Nanobody against a bacterial GIY-YIG nuclease family protein: what the binding site favors

The most distinctive residue at this site is a tryptophan, a large aromatic side chain on a target helix, beside a phenylalanine, a leucine and a glutamate. This greasy patch with an acidic neighbor belongs to a GIY-YIG nuclease family protein from Bacteria. The binder is a nanobody, a single antibody domain that reaches its target mainly through three loops, CDR1, CDR2 and CDR3. All structures and all shifts in binding described here are computed, not measured, and whether any of these designs really binds is unknown.

Target sequence: MSALTFGKRNRYRFMSGGTLEQWKPAGGGAIYAVTYKADAVSRPKNHTVVFFGETPDLSLQAESIRRELQKWWNENGGSNGDLFLHVHEMPGSSQFERISVQKQLISEYDPHGNN
Starting nanobody: QVQLQESGGGLVQAGGSLTLSCAVSGLSLNIGAMGWFRQAPGKEREFVAAIDVIDGSTYYTDSVKGRFTISRDNAKNTVFLQMNSLKPEDTAVYYCAAAKLADPDYYYKEDLYDYWGQGTQVTVSS

Modelled complex:
């Protein structure tokens, strides 16, 4: 199972869920990262993050996450299968705790999808 | 980029009803809260109603409680303000607003909201 680490001030381990289409959500609070591979041929392990989200229950939001991100990506010239989802589980977390992590990551990476 | 477009304003008799709509374009996952504000001629813009996008909680200024209802559709791309029992004092330009962050202590504050619509006129005749 592959993992990515995001964060410079505090570092957070995100576990791979596969492509956005194949991803199977677990319940509970989480931060999720959405990525694509800008140079999949030359640099197949390099991910570029396009969105950080937070949720109190990932399984409850899974279909809207899938639908809205795929629609947005396609409207911006992307294709189905381009996006990958990665999860940092935060079971029992408060909204304040999740938003604090999300804000750090957005500020450090400035992902295009969070504009 | 998130953009907001209001519709549904117009002229209505006192005691009547209107439904305002706010269409959201762009990536709606960026939005933690939606709200409505209004500005009557010669007055400051004031908070009307807000809805938390995640848990569905709603908030209202006192003068509209029991008369106005904020809601969202299943697609979560449109927010509504159902306005019943309208009074001439409700006459204003109504603005839809969206905030990236949900913060229950600040829904009444304009500074929370990152995105604003152009406004739609509501006129309630006596």
């Amino acid at each position: 199972m592959s993992a990515l680490t995001f964060g410079k001030r505090n570092r957070y381990r995100f576990m791979s869920g596969g492509t956005l289409e194949q991803w199977k959500p677990a319940g509970g609070g989480a931060i999720y990262a959405v990525t694509y591979k800008a140079d999949a041929v030359s640099r197949p392990k390099n991910h570029t993050v396009v969105f950080f989200g937070e949720t109190p229950d990932l399984s409850l939001q899974a279909e809207s996450i899938r639908r809205e991100l795929q629609k947005w990506w396609n409207e911006n010239g992307g294709s189905n299968g381009d996006l990958f989802l990665h999860v940092h589980e935060m079971p029992g977390s408060s909204q304040f705790e999740r938003i604090s992590v999300q804000k750090q990551l957005i500020s450090e990476y400035d992902p295009h999808g969070n504009n | 980029q998130v953009q907001l477009q209001e519709s549904g304003g117009g002229l209505v008799q006192a005691g009547g009803s209107l439904t305002l709509s706010c269409a959201v374009s762009g990536l709606s996952l960026n939005i933690g809260a939606m709200g409505w504000f209004r500005q009557a001629p010669g007055k400051e813009r004031e908070f009307v109603a807000a809805i938390d996008v995640i848990d569905g909680s709603t908030y209202y200024t006192d003068s509209v409680k029991g008369r106005f209802t904020i809601s969202r559709d299943n697609a979560k791309n449109t927010v509504f303000l159902q306005m019943n029992s309208l009074k001439p004092e409700d006459t204003a330009v109504y603005y839809c607003a969206a905030a990236k962050l949900a913060d229950p202590d600040y829904y009444y504050k304009e500074d929370l909201y990152d995105y604003w619509g152009q406004g739609t006129q509501v006129t309630v005749s006596s």

Residues are numbered sequentially along each chain, not by an antibody scheme. The tryptophan is W72, and its neighbors are F51, E68 and L69. In the starting model, the binder's CDR1 covers this patch with L27 and L29, while S28 hydrogen-bonds to E68 and N30 reaches the target's end at G113 and N114. In CDR2, I54 sits against P56. In CDR3, L101 rests on I99, and Y115 hydrogen-bonds to the backbone of N115. Swaps are tried one at a time, each on the best sequence so far, called the parent sequence.

The first variant carries L27K, in CDR1. L27K binding outlook: likely negative, and by a large margin, so the parent sequence stays as it is. In the parent, L27 nestles among F51, E68, L69, W72 and G113 of the target. K27 has no reliably modelled position there. A plausible reason is that a charged side chain is a poor replacement for leucine in a mostly greasy pocket, even with the acidic E68 close by.

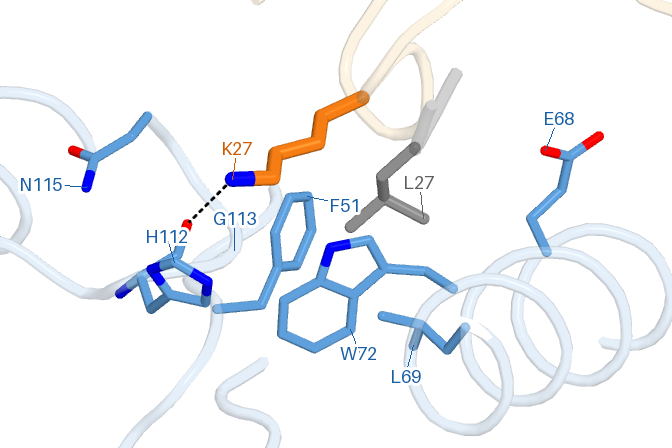
Close-up of L27K near target residues F51, E68, L69 and W72, with the old side chain gray, the new one orange and the target's residues blue. In every panel, a dashed line is a polar contact in that particular model; a bond that most other predictions lack is treated as absent in the text.

Next comes N30Y, also in CDR1. Bottom line on N30Y: poorer predicted binding, and the swap is dropped. N30 hydrogen-bonds to the backbone of G113 and rests against N114 on the target. The model does not place Y30 with any confidence, so no replacement contact can be claimed. The much larger aromatic ring probably suits this small, polar spot badly.

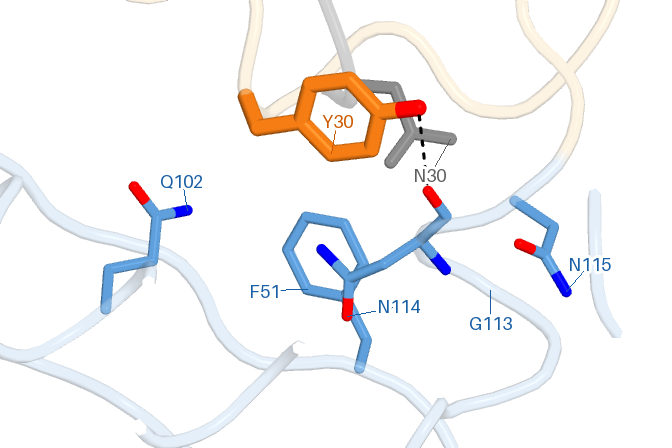
Close-up of N30Y near target residues G113, N114 and Q102.

G32K adds a long, positively charged side chain to CDR1 where there was none. Engineered into the parent sequence, G32K is predicted to tighten binding to the target, and it is carried forward. G32 makes no lasting contact with the target. K32 forms a salt bridge with E54, on a target strand, and hydrogen-bonds to that residue's backbone. Opposite charges likely account for much of the gain. Two backbone hydrogen bonds also appear elsewhere, from binder S28 to E68 and from binder N74 to R67.

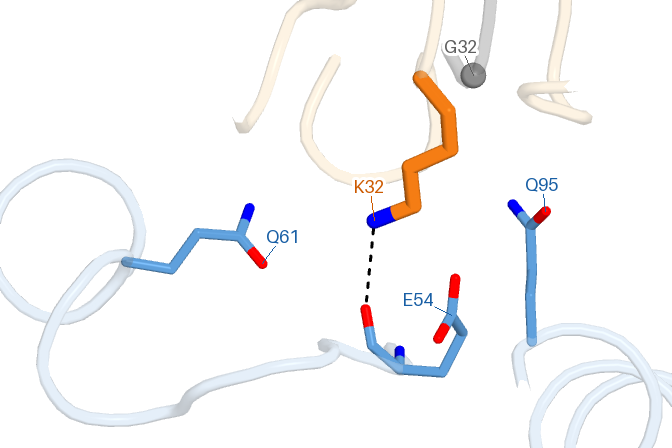
Close-up of G32K near target residues E54, Q61 and Q95.

G26F tests bulk at the start of CDR1. Given G26F, the variant is expected to fall short of the parent sequence in binding the target, so it is not kept. G26 has only a marginal contact with E68 on the target, and F26 has no lasting one. The large aromatic side chain therefore brings size without a visible partner, which may be why it does not help.

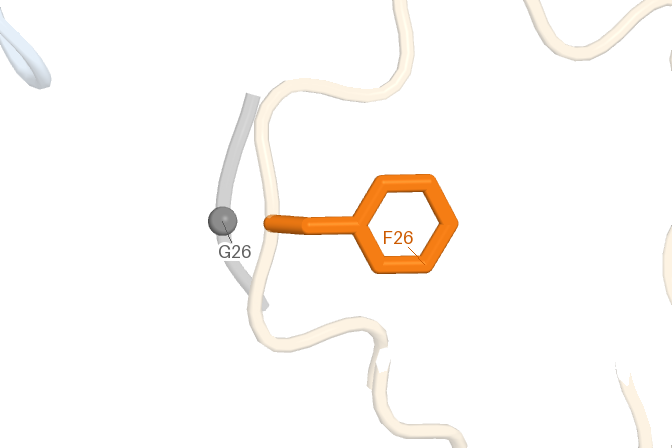
Close-up of G26F, with no target residue close enough to be drawn.

D52N, in CDR2, removes a negative charge while keeping the side chain about the same size. With D52N installed, the binder is predicted to prove superior, and the swap joins the parent sequence. Neither D52 nor N52 touches the target steadily, so any effect must be indirect. In the new model, I54 also reaches L60 on the target, and K100 of CDR3 makes a backbone hydrogen bond to Q95. Those gains fit the result but do not show how the swap produces them.

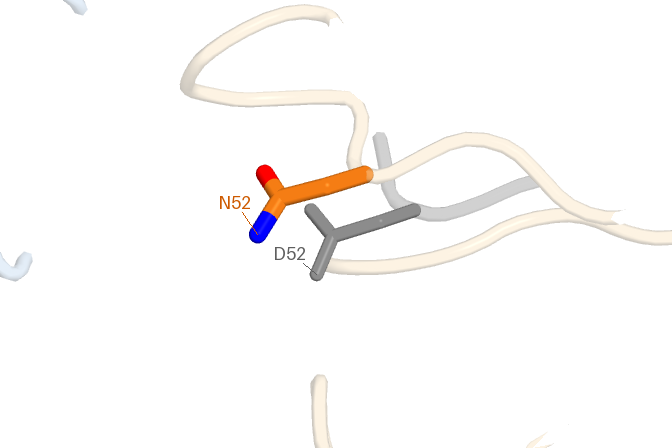
Close-up of D52N, with no target residue close enough to be drawn.

E110L replaces an acidic residue in CDR3 with a greasy one. E110L binding outlook: likely neutral, so the parent sequence is unchanged. Neither side chain has a steady contact with the target. The model does show L101, elsewhere in the loop, now lying against F96 of the target, but that extra contact comes with no predicted benefit.

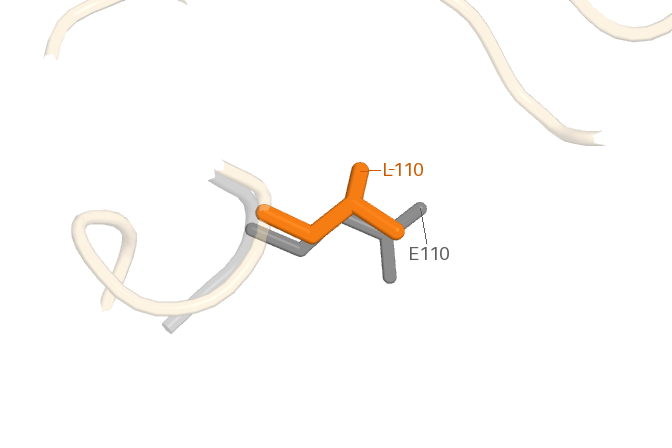
Close-up of E110L, with no target residue close enough to be drawn.

L101F enlarges a greasy CDR3 side chain that does meet the target. Bottom line on L101F: predicted binding is unaffected, and L101 stays. In the current parent, L101 lies against Q95 and I99 on a target helix, and F101 meets the same two residues. Both side chains are hydrophobic, which probably explains why one stands in for the other.

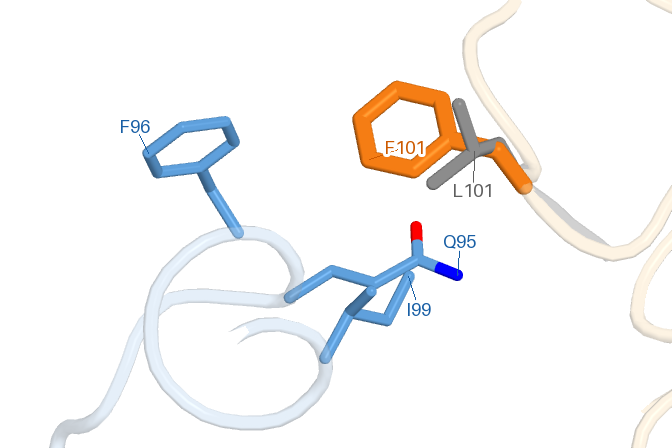
Close-up of L101F near target residues Q95, F96 and I99.

L29I is a subtle change in CDR1, between two greasy side chains of equal size but different branching. Engineered into the parent sequence, L29I is predicted to preserve binding to the target, and it is not adopted. Both residues contact F51, I65, E68 and L69 and keep a backbone hydrogen bond to Q61. I29 gives up S64, picks up Y32 and adds a backbone hydrogen bond to E68. The hydrophobic character is retained, and the small exchanges appear to balance out.

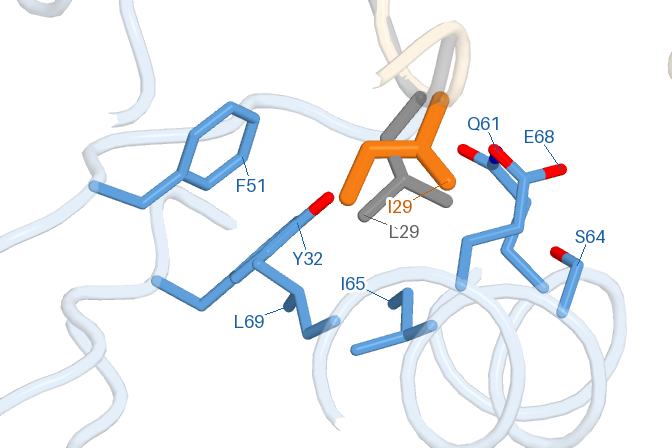
Close-up of L29I near target residues Y32, F51, I65, E68 and L69.

N30E returns to position 30, this time with an acidic side chain. Given N30E, the variant is expected to surpass the parent sequence in binding the target, and the swap is carried forward. N30 hydrogen-bonds to Q102 of the target in this parent, whereas E30 shows no lasting contact in the new model. The contacts therefore do not explain the gain. E30 is at least polar and far less bulky than the tyrosine tried earlier.

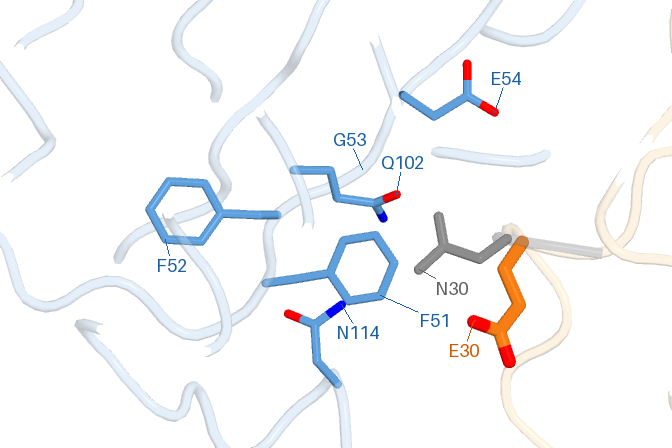
Close-up of N30E near target residues Q102, N114 and E54.

L101E puts a negative charge where the greasy L101 sits in CDR3. With L101E installed, the binder is predicted to prove inferior by a wide margin, and L101 is retained. L101 and E101 both lie against Q95 of the target, so the contact list alone does not separate them. The likely difference is chemical: phenylalanine keeps the position hydrophobic, while glutamate brings a charge close to a surface that includes I99.

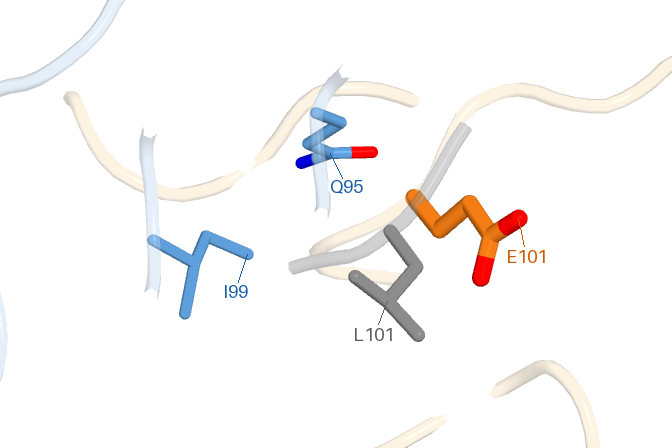
Close-up of L101E near target residues Q95 and I99.

E110L is tried again, now on a parent that includes N30E. E110L binding outlook: likely neutral once more, and E110 remains. Neither E110 nor L110 has a steady target contact, and this time no contact is gained elsewhere. Position 110 seems tolerant of either side chain in both backgrounds.

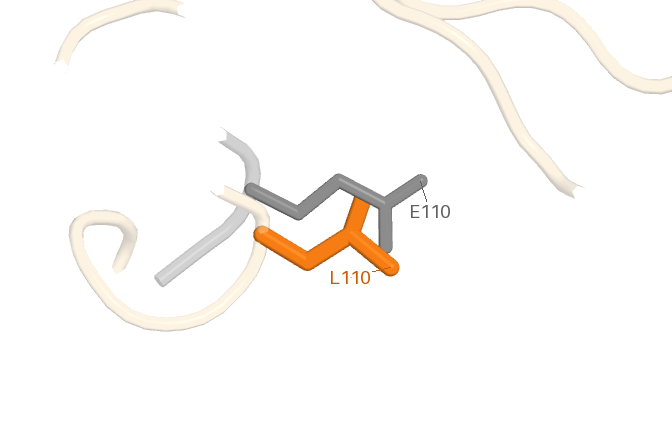
Close-up of E110L in the newer parent, with no target residue close enough to be drawn.

L112F makes a greasy CDR3 residue larger and aromatic. Bottom line on L112F: poorer predicted binding, so L112 stays. Neither version touches the target steadily, and no other contact change is seen. The model offers no explanation; the added bulk could disturb the loop itself, but that is only a guess.

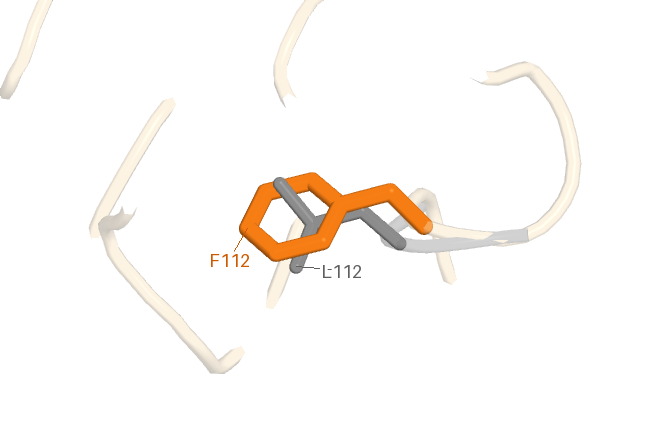
Close-up of L112F, with no target residue close enough to be drawn.

K32A strips the charged side chain from position 32 and leaves a small methyl group. Engineered into the parent sequence, K32A is predicted to loosen binding to the target severely, and K32 is kept. The salt bridge to E54 and the hydrogen bond to its backbone both go, leaving A32 with a faint contact to Q95. S28 also loses its hydrogen bonds to E68, and L29 its backbone bond to Q61. Losing the charge pairing probably matters, although the wider losses may contribute.

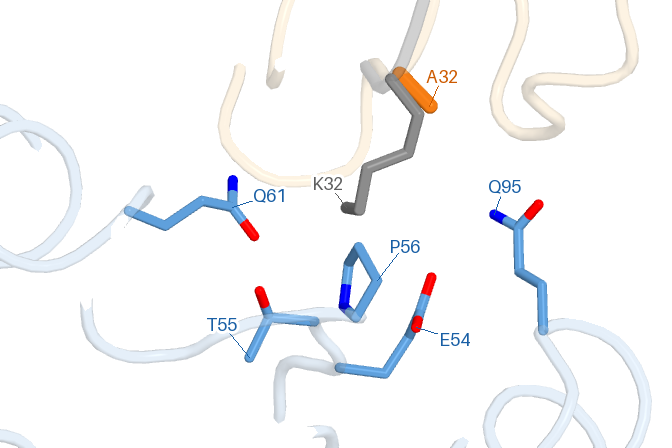
Close-up of K32A near target residues E54, P56, Q61 and Q95.

I54Q exchanges a greasy CDR2 side chain for a polar one. Given I54Q, the variant is expected to fall far short of the parent sequence in binding the target, and I54 stays. I54 packs against P56, L60 and Q61, while Q54 keeps only P56. Backbone hydrogen bonds from L29 to Q61, and from K100 and A102 to Q95, disappear too. A polar side chain is likely a poor match for P56 and L60.

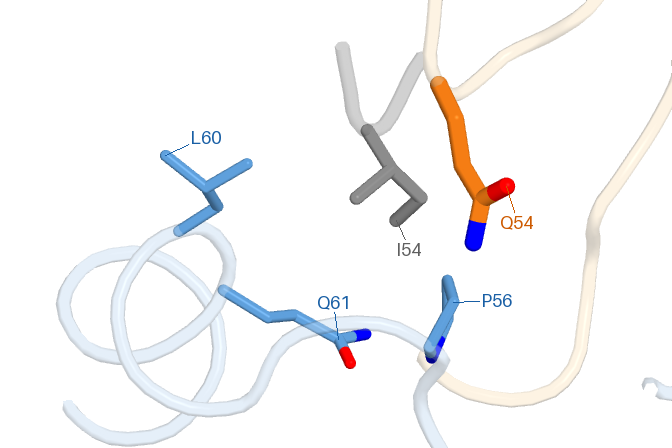
Close-up of I54Q near target residues P56, L60 and Q61.

M34R places a long, positively charged side chain near the end of CDR1. With M34R installed, the binder is predicted to prove superior, and the swap enters the parent sequence. Neither M34 nor R34 has a steady contact with the target, and the model even loses a hydrogen bond from N77 of the binder to E68. The contacts leave this gain unexplained.

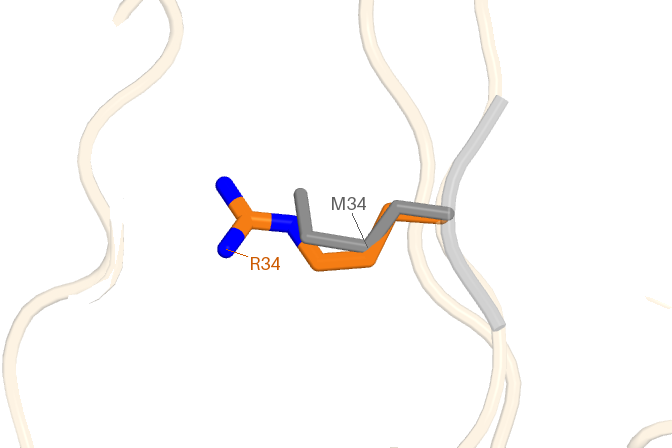
Close-up of M34R, with no target residue close enough to be drawn.

The overall best design therefore carries N30E, G32K, M34R and D52N, and is predicted to bind far better than the starting nanobody.

Final nanobody: QVQLQESGGGLVQAGGSLTLSCAVSGLSLEIKARGWFRQAPGKEREFVAAINVIDGSTYYTDSVKGRFTISRDNAKNTVFLQMNSLKPEDTAVYYCAAAKLADPDYYYKEDLYDYWGQGTQVTVSS

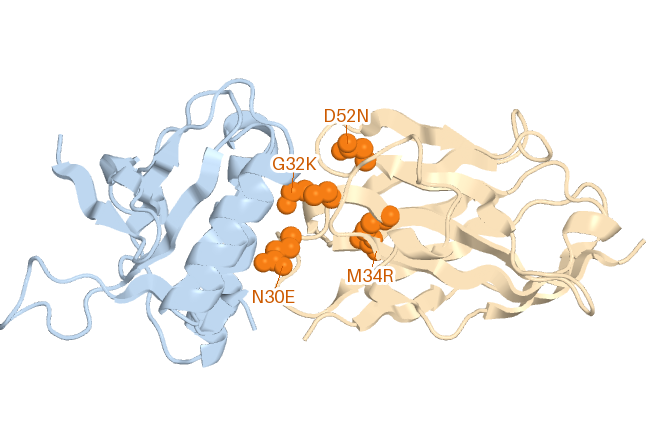
The whole final complex, with the target pale blue, the binder pale orange and the side chains that differ from the start shown as orange spheres.

Overall, the predictions favor a binder that keeps greasy side chains on the target's hydrophobic patches. L27 covers F51, L69 and W72, and lysine there is costly. Position 29 accepts leucine or isoleucine, position 101 accepts leucine or phenylalanine but not glutamate, and I54 should not become glutamine. Position 32 calls for a positive charge to pair with E54: lysine outperforms glycine when added, and alanine does badly when it replaces lysine. At position 30, glutamate is favored over asparagine and tyrosine is disfavored. In the final model E30 hydrogen-bonds to Q102 and N114, but its first model showed neither bond, so that explanation stays tentative. The benefits of D52N and M34R are worth keeping, though neither residue touches the target and their causes are unclear. Bulky aromatics at positions 26 and 112 are best avoided, and changing E110 to leucine offers no expected advantage.